# Side-chain swaps in an antibody Fv against a bacterial CPCC domain protein

Target, a bacterial cysteine-rich CPCC domain-containing protein: MHHRKQAAGMTSDPQDSPLPCPCCDRKTLGERGGYEICAVCGWEDDGQDDDNADEVLGGPNGALSLTQARVNYRQFGASARERVTRVRPPRPDEL

Starting antibody Fv: VH: QITLKESGPTLVKPTQTLTLTCTFSGFSFDAILVVISWIRQPPGKALEWLALIYGDGYPENNPSLKSRLTVTKDTSKNQVVLTMTNMDPVDTATYYCARNYSEEGVDYWGQGTLVTVSS VL: DIQMTQSPSSLSTSVGDRVTITCRASQGVDTSVAWYQQKPGKAPKLLIYEASTLYSGVASRFSGSGSGTDFTFTISSLQPEDVATYFCQQPWSSPLTFGQGTKLEIK

Computed backbone of the complex, before any changes:
Amino acid sequence: MHHRKQAAGMTSDPQDSPLPCPCCDRKTLGERGGYEICAVCGWEDDGQDDDNADEVLGGPNGALSLTQARVNYRQFGASARERVTRVRPPRPDEL
Amino acid sequence: QITLKESGPTLVKPTQTLTLTCTFSGFSFDAILVVISWIRQPPGKALEWLALIYGDGYPENNPSLKSRLTVTKDTSKNQVVLTMTNMDPVDTATYYCARNYSEEGVDYWGQGTLVTVSS
Amino acid sequence: DIQMTQSPSSLSTSVGDRVTITCRASQGVDTSVAWYQQKPGKAPKLLIYEASTLYSGVASRFSGSGSGTDFTFTISSLQPEDVATYFCQQPWSSPLTFGQGTKLEIK
């Protein structure tokens, strides 16, 4: 039997640390699954994570799977090439 | 410092192919989020983006210029080369190579080179 | 293509005056707008990126604001060395596009 654990940093308290983006693993998101655009890699967080990373959901990331976005980030620093001019390097507190 | 410098012909006849070389220093072109752009400015007119090339060699061209543009890199020489075919007098402009870094836009520019297309 | 429409096309004002230049994108660009200064015979110089972030080494009298489609560039107190043409630019989507420019002169 598995108990649901409350995720750390899912509160609205302004003192909480931001959550890691599932694409770049940088702490840029205020919550998971809220369609926030990661400022470091450009991934729009539709709630995808490791368990469905290979799926193309067709939402705000279009034909891009999370798996492919992760590969892209390692290769050229953004989830997709068209987002390279929209993003920035991570800040020290986001690492 | 970061520098970029354009070199190539300053006078080209209509229909000829223009080749410009950008020689840069002071940064690694293999760095993530660094791209080199070619941008031109006809006398008295707005800047027009022509193309960019990523550190891994992947190019993007302005679709309004279709297949006239080829951009390549030579990392061993710290150079990027623009080739533009079928030149016309309307292509007379100052041509810049420039560094685009992430969301910061174009943060370092070459001094530019005026290319005149005339018979 | 995203067109960047700049206003006014030219402006003549006095040293010490507040200068305001606007730029409108034909489609939403979030905060992805940069502002450049260009003096005659010289390459452009980046002043502001991401609508409001001052580029390193740029004087604090320059500022920017806006999001979506409407952007403003301001010089809080015009100096003689600010005589130039100013351009907005969107790096949001390809093709990357520039405004037509605003020529700033001193009376």

The site runs from Q75 to P89 of the target, with Q75, F76, R81, E82 and V84 in helices, and G77 and T85 through P89 in loops. Binder residues carry H: for the heavy chain or L: for the light, target residues have no prefix, and numbering is sequential along each chain.

All structures and outcomes here are computed, and none is confirmed by experiment. Each variant is compared with the parent sequence, the best design so far, and its swaps are carried forward only where stated.

## The third CDRs and the helical patch

H:S102 in CDR-H3 grazes V84, T85 and V87 through P89, while L:W92 in CDR-L3 rests on R86 and hydrogen-bonds to it through its backbone. Do H:S102→Q and L:W92→D weaken or strengthen the grip? They weaken the predicted grip greatly, leaving no reliable pose. Glutamine may crowd the loop, or aspartate may offer R86 too little surface despite its attractive charge.

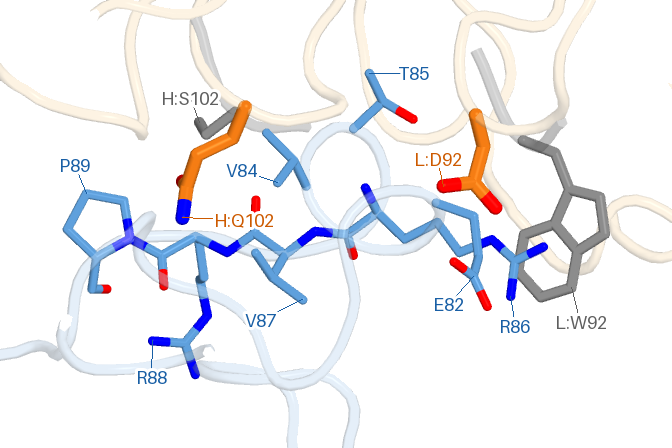
H:S102→Q and L:W92→D overlaid on the parent pose near V84 through P89, with old side chains gray, new ones orange and target residues blue. Only one of the repeated predictions is pictured each time, with dashes for its possible hydrogen bonds; only those that persist from model to model count as bonds in the text.

In CDR-H2, H:Y54 lies against R81 and V84 and hydrogen-bonds to the R81 backbone, while H:D56 hydrogen-bonds to Q75 and forms a salt bridge with R81. Is H:Y54→W with H:D56→R an upgrade? No, a large predicted downgrade, with no convincing placement. Putting a positive charge beside R81 probably hurts, and the larger ring may also fit poorly.

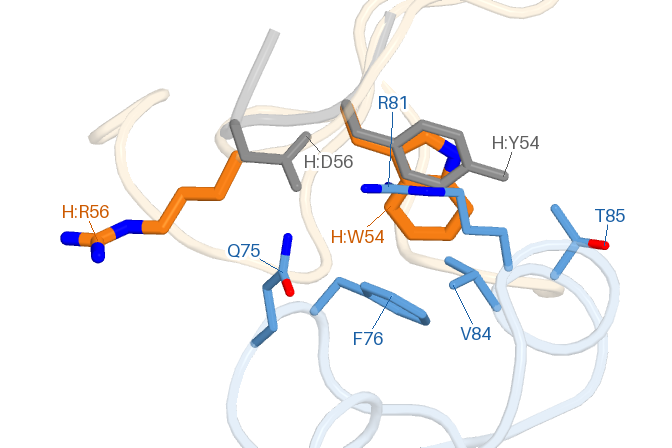
H:Y54→W and H:D56→R on the parent pose, near Q75, R81 and V84.

H:L33 in CDR-H1 nestles against G77, V84 and P89. Which way does H:L33→T shift affinity? Steeply downward in the prediction, and the binding pose becomes uncertain. This lone swap suggests that the shorter, more polar threonine cannot fill the space leucine spans.

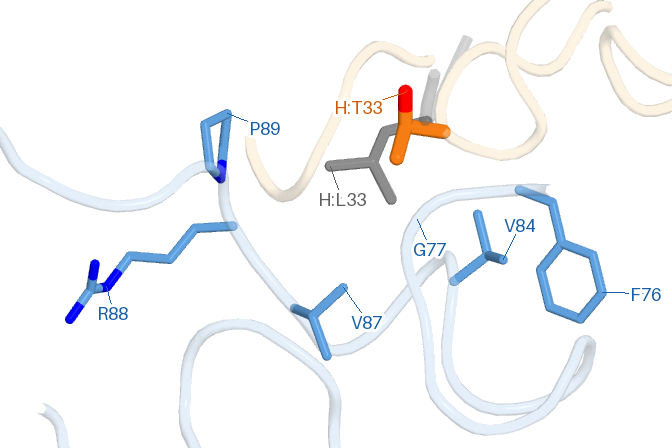
H:L33→T on the parent pose, near G77, V84 and P89.

H:Y58 leans on R81, much as L:W92 does on R86. Do H:Y58→I and L:W92→L loosen or tighten the hold? The modelled hold loosens greatly, and no dependable complex emerges. Flat aromatic rings often pair well with arginine, which may explain the loss, though neither swap is tested alone.

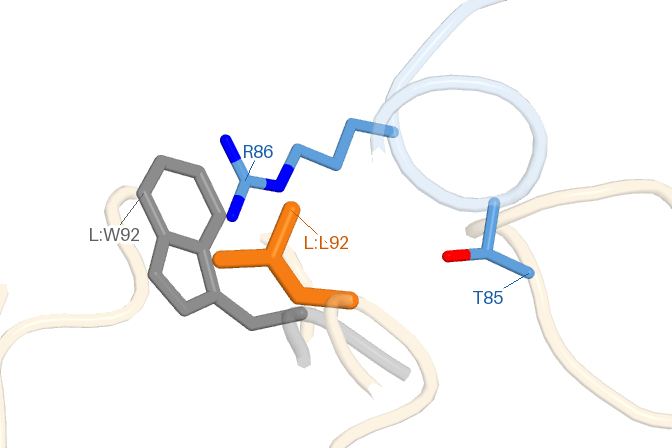
L:W92→L on the parent pose, near T85 and R86.

H:E103 lies along R86, V87 and R88, sharing a backbone hydrogen bond with V87, and L:S93 just brushes R86. Is H:E103→R with L:S93→N an upgrade? No, more of a predicted sidegrade. H:R103 keeps those contacts but brings like charge near R88 and R91. L:N93 gains a hydrogen bond to R86, while H:L33 loses its packing against V84 and H:D56 its bond to Q75. Gains and losses may cancel, and a backbone bond need not depend on side-chain charge.

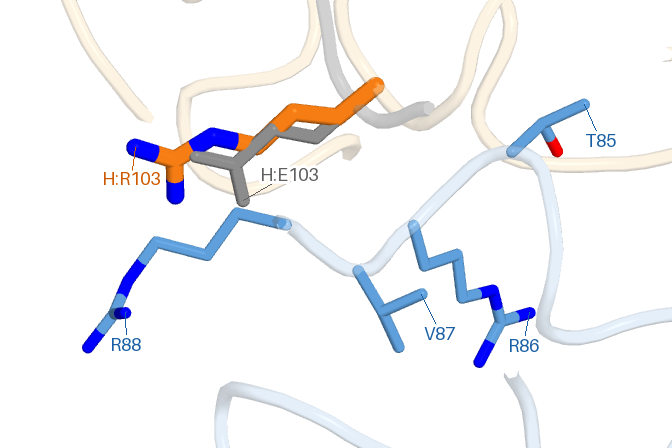
H:E103→R beside T85, R86, V87 and R88.

## CDR-H1 and CDR-H2

H:L33 sits among G77, V84 and P89, and H:D56 engages Q75 and R81. In which direction do H:L33→I and H:D56→I move affinity? Downward; predicted affinity drops sharply, with no trustworthy pose. Isoleucine cannot replace the aspartate's polar bonds, and its branch near the backbone may fit badly at H:33.

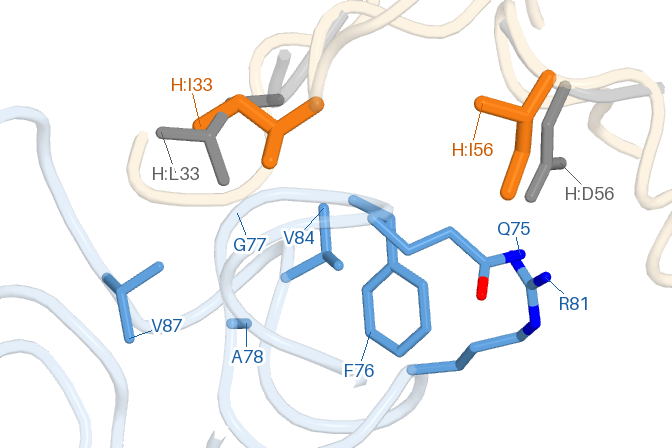
H:L33→I and H:D56→I on the parent pose, near Q75, G77 and R81.

H:Y54 contacts R81 and V84 and hydrogen-bonds to the R81 backbone. Does H:Y54→F weaken or strengthen the grip? It strengthens the predicted grip, and this variant becomes the parent sequence. H:F54 gives up the hydrogen bond, stays against R81 and V84, and adds F76. Only a hydroxyl is removed, so nonpolar packing here appears to be worth more than that bond.

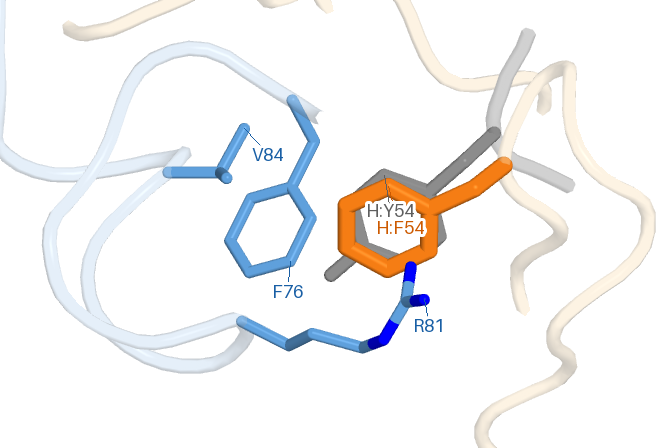
H:Y54→F beside F76, R81 and V84.

## The T85–P89 loop and its neighbors

H:S102 skims the target loop, where H:E103 lines R86 through R88 and bonds to the V87 backbone. Is H:S102→F with H:E103→N an improvement? No, a severe computed downgrade that leaves the pose unresolved. Since H:103 accepts arginine in another variant, crowding by phenylalanine is a plausible cause, although the shorter asparagine may also lose packing.

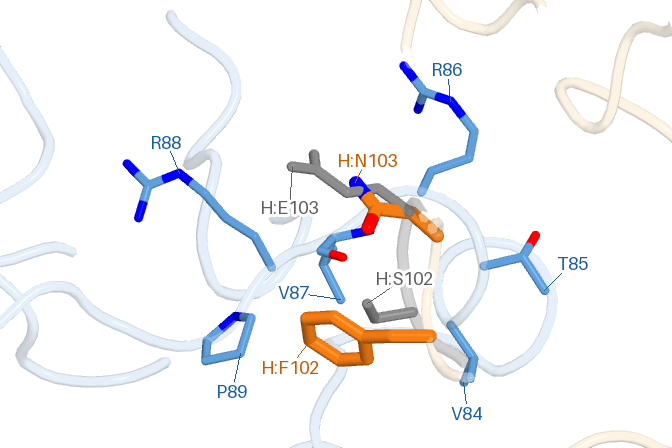
H:S102→F and H:E103→N beside V84 through P89.

H:L33 now shares a backbone hydrogen bond with F76 and touches G77 and P89, while H:Y58 covers R81. Where do H:L33→S and H:Y58→D send affinity? Far downward, by prediction, with no credible docking. Both swaps remove packing surface, and a negative charge near R81 apparently cannot make up for that.

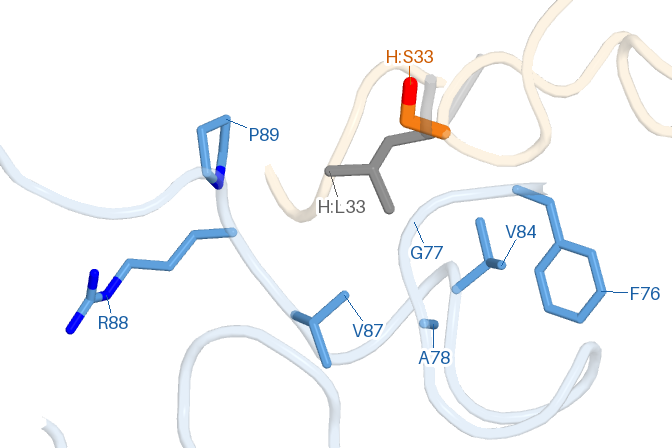
H:L33→S on the parent pose, near F76, G77 and P89.

The backbone of L:P91 hydrogen-bonds to T85, and L:W92 both bonds to and rests on R86. Do L:P91→H and L:W92→Q weaken or strengthen the hold? They weaken the modelled hold. L:H91 keeps its bond and adds packing on T85 and a hydrogen bond to its backbone. L:Q92 still touches R86 but loses the hydrogen bond. Losing that bond and the tryptophan ring may outweigh the gains at T85.

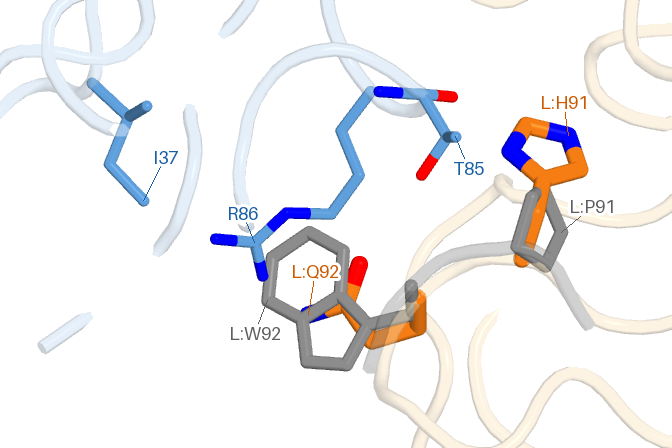
L:P91→H and L:W92→Q beside I37, T85 and R86.

Is L:P91→N alone, replacing the proline whose backbone bonds to T85, an upgrade? No, a predicted sidegrade. Asparagine keeps that bond and adds one to the T85 backbone. Extra polar bonding seems to earn little here, perhaps because it only replaces bonds to water.

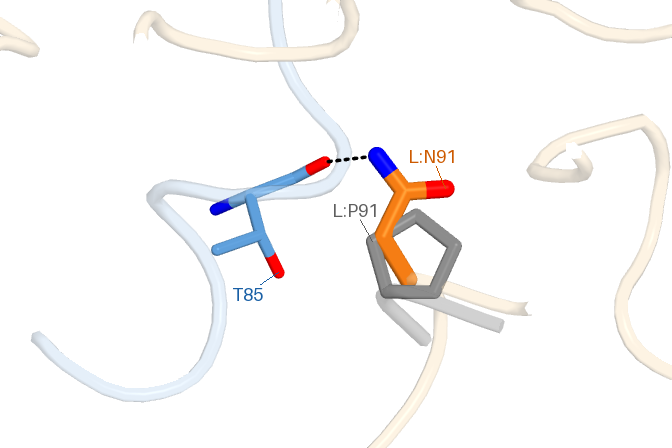
L:P91→N beside T85.

## Around V84 and P89

H:V35 only just reaches V84, and H:Y101 now makes glancing contact with P89. Which way do H:V35→A and H:Y101→F shift affinity? Downward; expected affinity falls a long way, and the binder has no clear placement. Such light contacts do not explain so large a loss. A cavity at H:35 or the missing tyrosine hydroxyl might unsettle the binder's own loops.

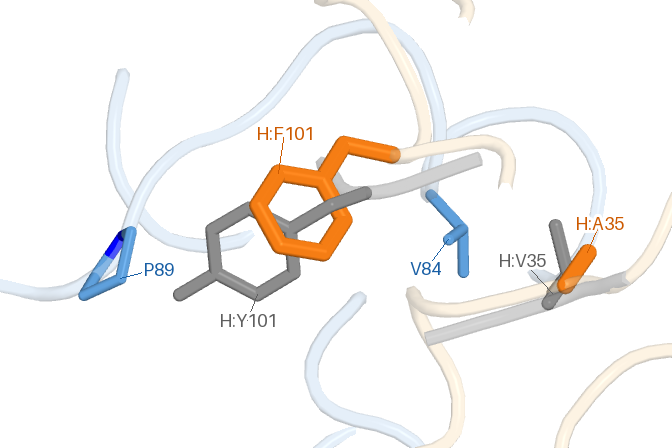
H:V35→A and H:Y101→F on the parent pose, near V84 and P89.

H:V35 grazes V84, and H:S102 lightly touches V84, T85 and V87 through P89. Do H:V35→L and H:S102→G loosen or tighten the grip? They tighten the predicted grip, and both join the parent sequence. H:L35 now packs against V84, while H:G102 brushes only V84, T85 and V87. Nearby, H:L33 gains packing with R88 and H:Y101 with P89. Leucine may fill a gap while glycine lets the loop settle closer, but their contributions cannot be separated.

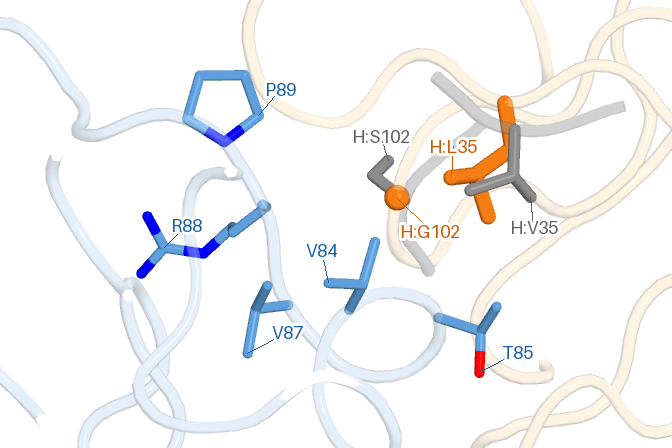
H:V35→L and H:S102→G beside V84, T85 and V87 through P89.

## The F76–G77 edge and CDR-L3

H:I32 rests against F76 and G77, and H:L35 against V84. Is H:I32→V with H:L35→I an upgrade? No, the computed result is about level. Both new side chains keep those contacts, though H:F54 loses its packing with F76. These positions seem to tolerate modest changes in aliphatic shape.

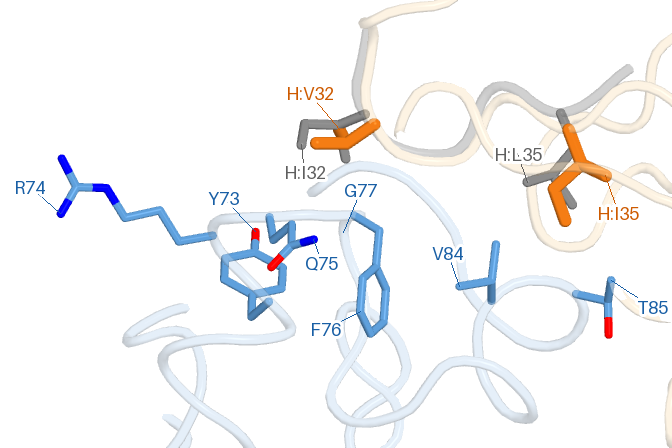
H:I32→V and H:L35→I beside F76, G77 and V84.

H:L33 contacts G77, R88 and P89, and H:F54 contacts F76, R81 and V84. In which direction do H:L33→T and H:F54→E take affinity? Sharply downward in the prediction, with no reliable arrangement of the complex. The threonine is already damaging alone in an earlier parent sequence, so the glutamate's share is unknown, though charge probably suits F76 and V84 poorly.

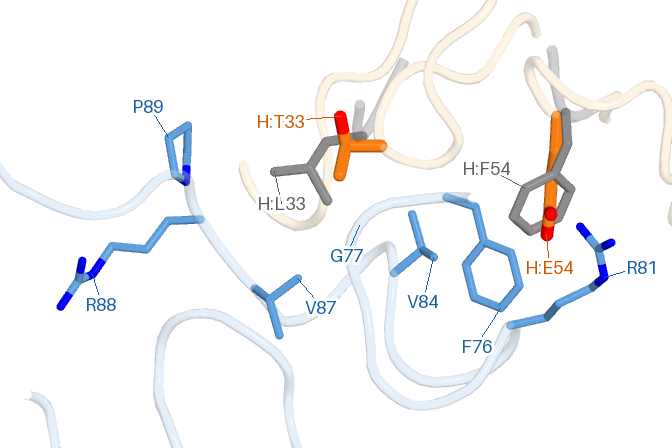
H:L33→T and H:F54→E on the parent pose, near F76, R81, V84 and P89.

H:I32 lies on F76 and G77, and L:P91 bonds through its backbone to T85. Do H:I32→P and L:P91→L weaken or strengthen the grip? They strengthen the modelled grip, and both enter the parent sequence. H:P32 only skims F76 and G77, and L:L91 keeps the same bond, so the contacts do not account for the gain. Adding a proline to one loop and removing one from another may change their preferred shapes.

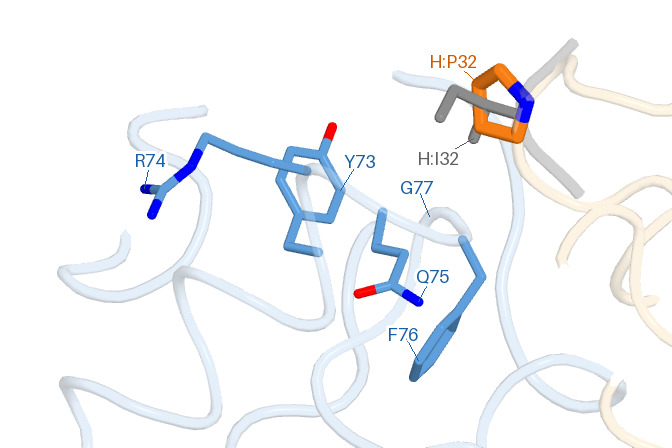
H:I32→P beside Y73 through G77.

H:P32 brushes F76 and G77, while L:W92 lies against R86 and bonds to it. Is H:P32→A with L:W92→Y an upgrade? No, a predicted sidegrade. Alanine touches just as lightly, and tyrosine preserves both the packing and the backbone hydrogen bond, suggesting that another aromatic ring can serve R86.

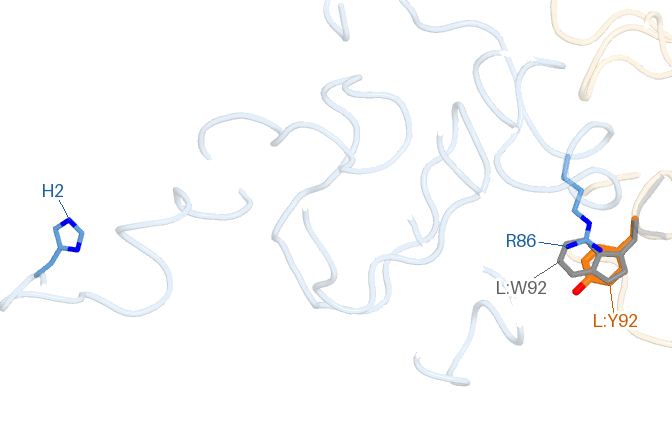
L:W92→Y beside the target's H2 and R86.

## The whole interface

The best design carries H:I32→P, H:V35→L, H:Y54→F, H:S102→G and L:P91→L. It is predicted to be far better than the start, with a confidently modelled interface.

Its sequence: VH: QITLKESGPTLVKPTQTLTLTCTFSGFSFDAPLVLISWIRQPPGKALEWLALIFGDGYPENNPSLKSRLTVTKDTSKNQVVLTMTNMDPVDTATYYCARNYGEEGVDYWGQGTLVTVSS VL: DIQMTQSPSSLSTSVGDRVTITCRASQGVDTSVAWYQQKPGKAPKLLIYEASTLYSGVASRFSGSGSGTDFTFTISSLQPEDVATYFCQQLWSSPLTFGQGTKLEIK

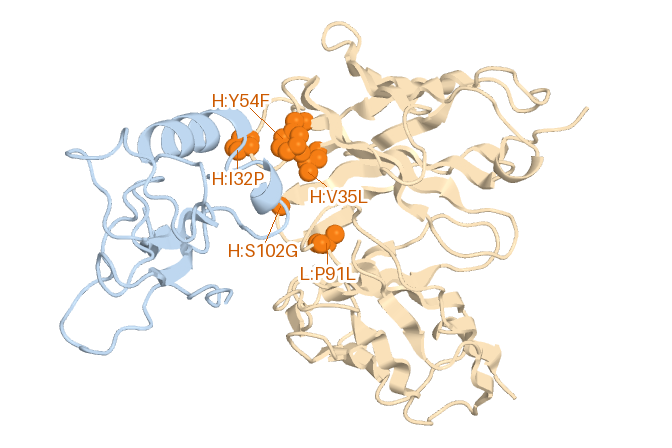
The final complex, with the target pale blue, the binder pale orange and side chains that differ from the start as orange spheres.

What does this target want from a binder? The predictions favor a nonpolar center: leucine at H:33 against G77, R88 and P89, phenylalanine at H:54 against F76, R81 and V84, and leucine or isoleucine at H:35 reaching V84. Around it, they favor keeping H:D56 paired with Q75 and R81, H:Y58 on R81, H:Y101 on P89, and tryptophan or tyrosine at L:92 on R86. Backbone hydrogen bonds from H:103 to V87 and from L:91 to T85 survive different side chains. Paired swaps also point to a very small residue at H:102, proline or alanine at H:32, and leucine at L:91.

The clearest predicted liability is threonine at H:33, and every other variant that replaces this leucine also fares badly. With less certainty, because the swaps come in pairs, the predictions argue against bulk at H:102, alanine at H:35, loss of the acid at H:56, and removal of the aromatic rings facing R81 and R86.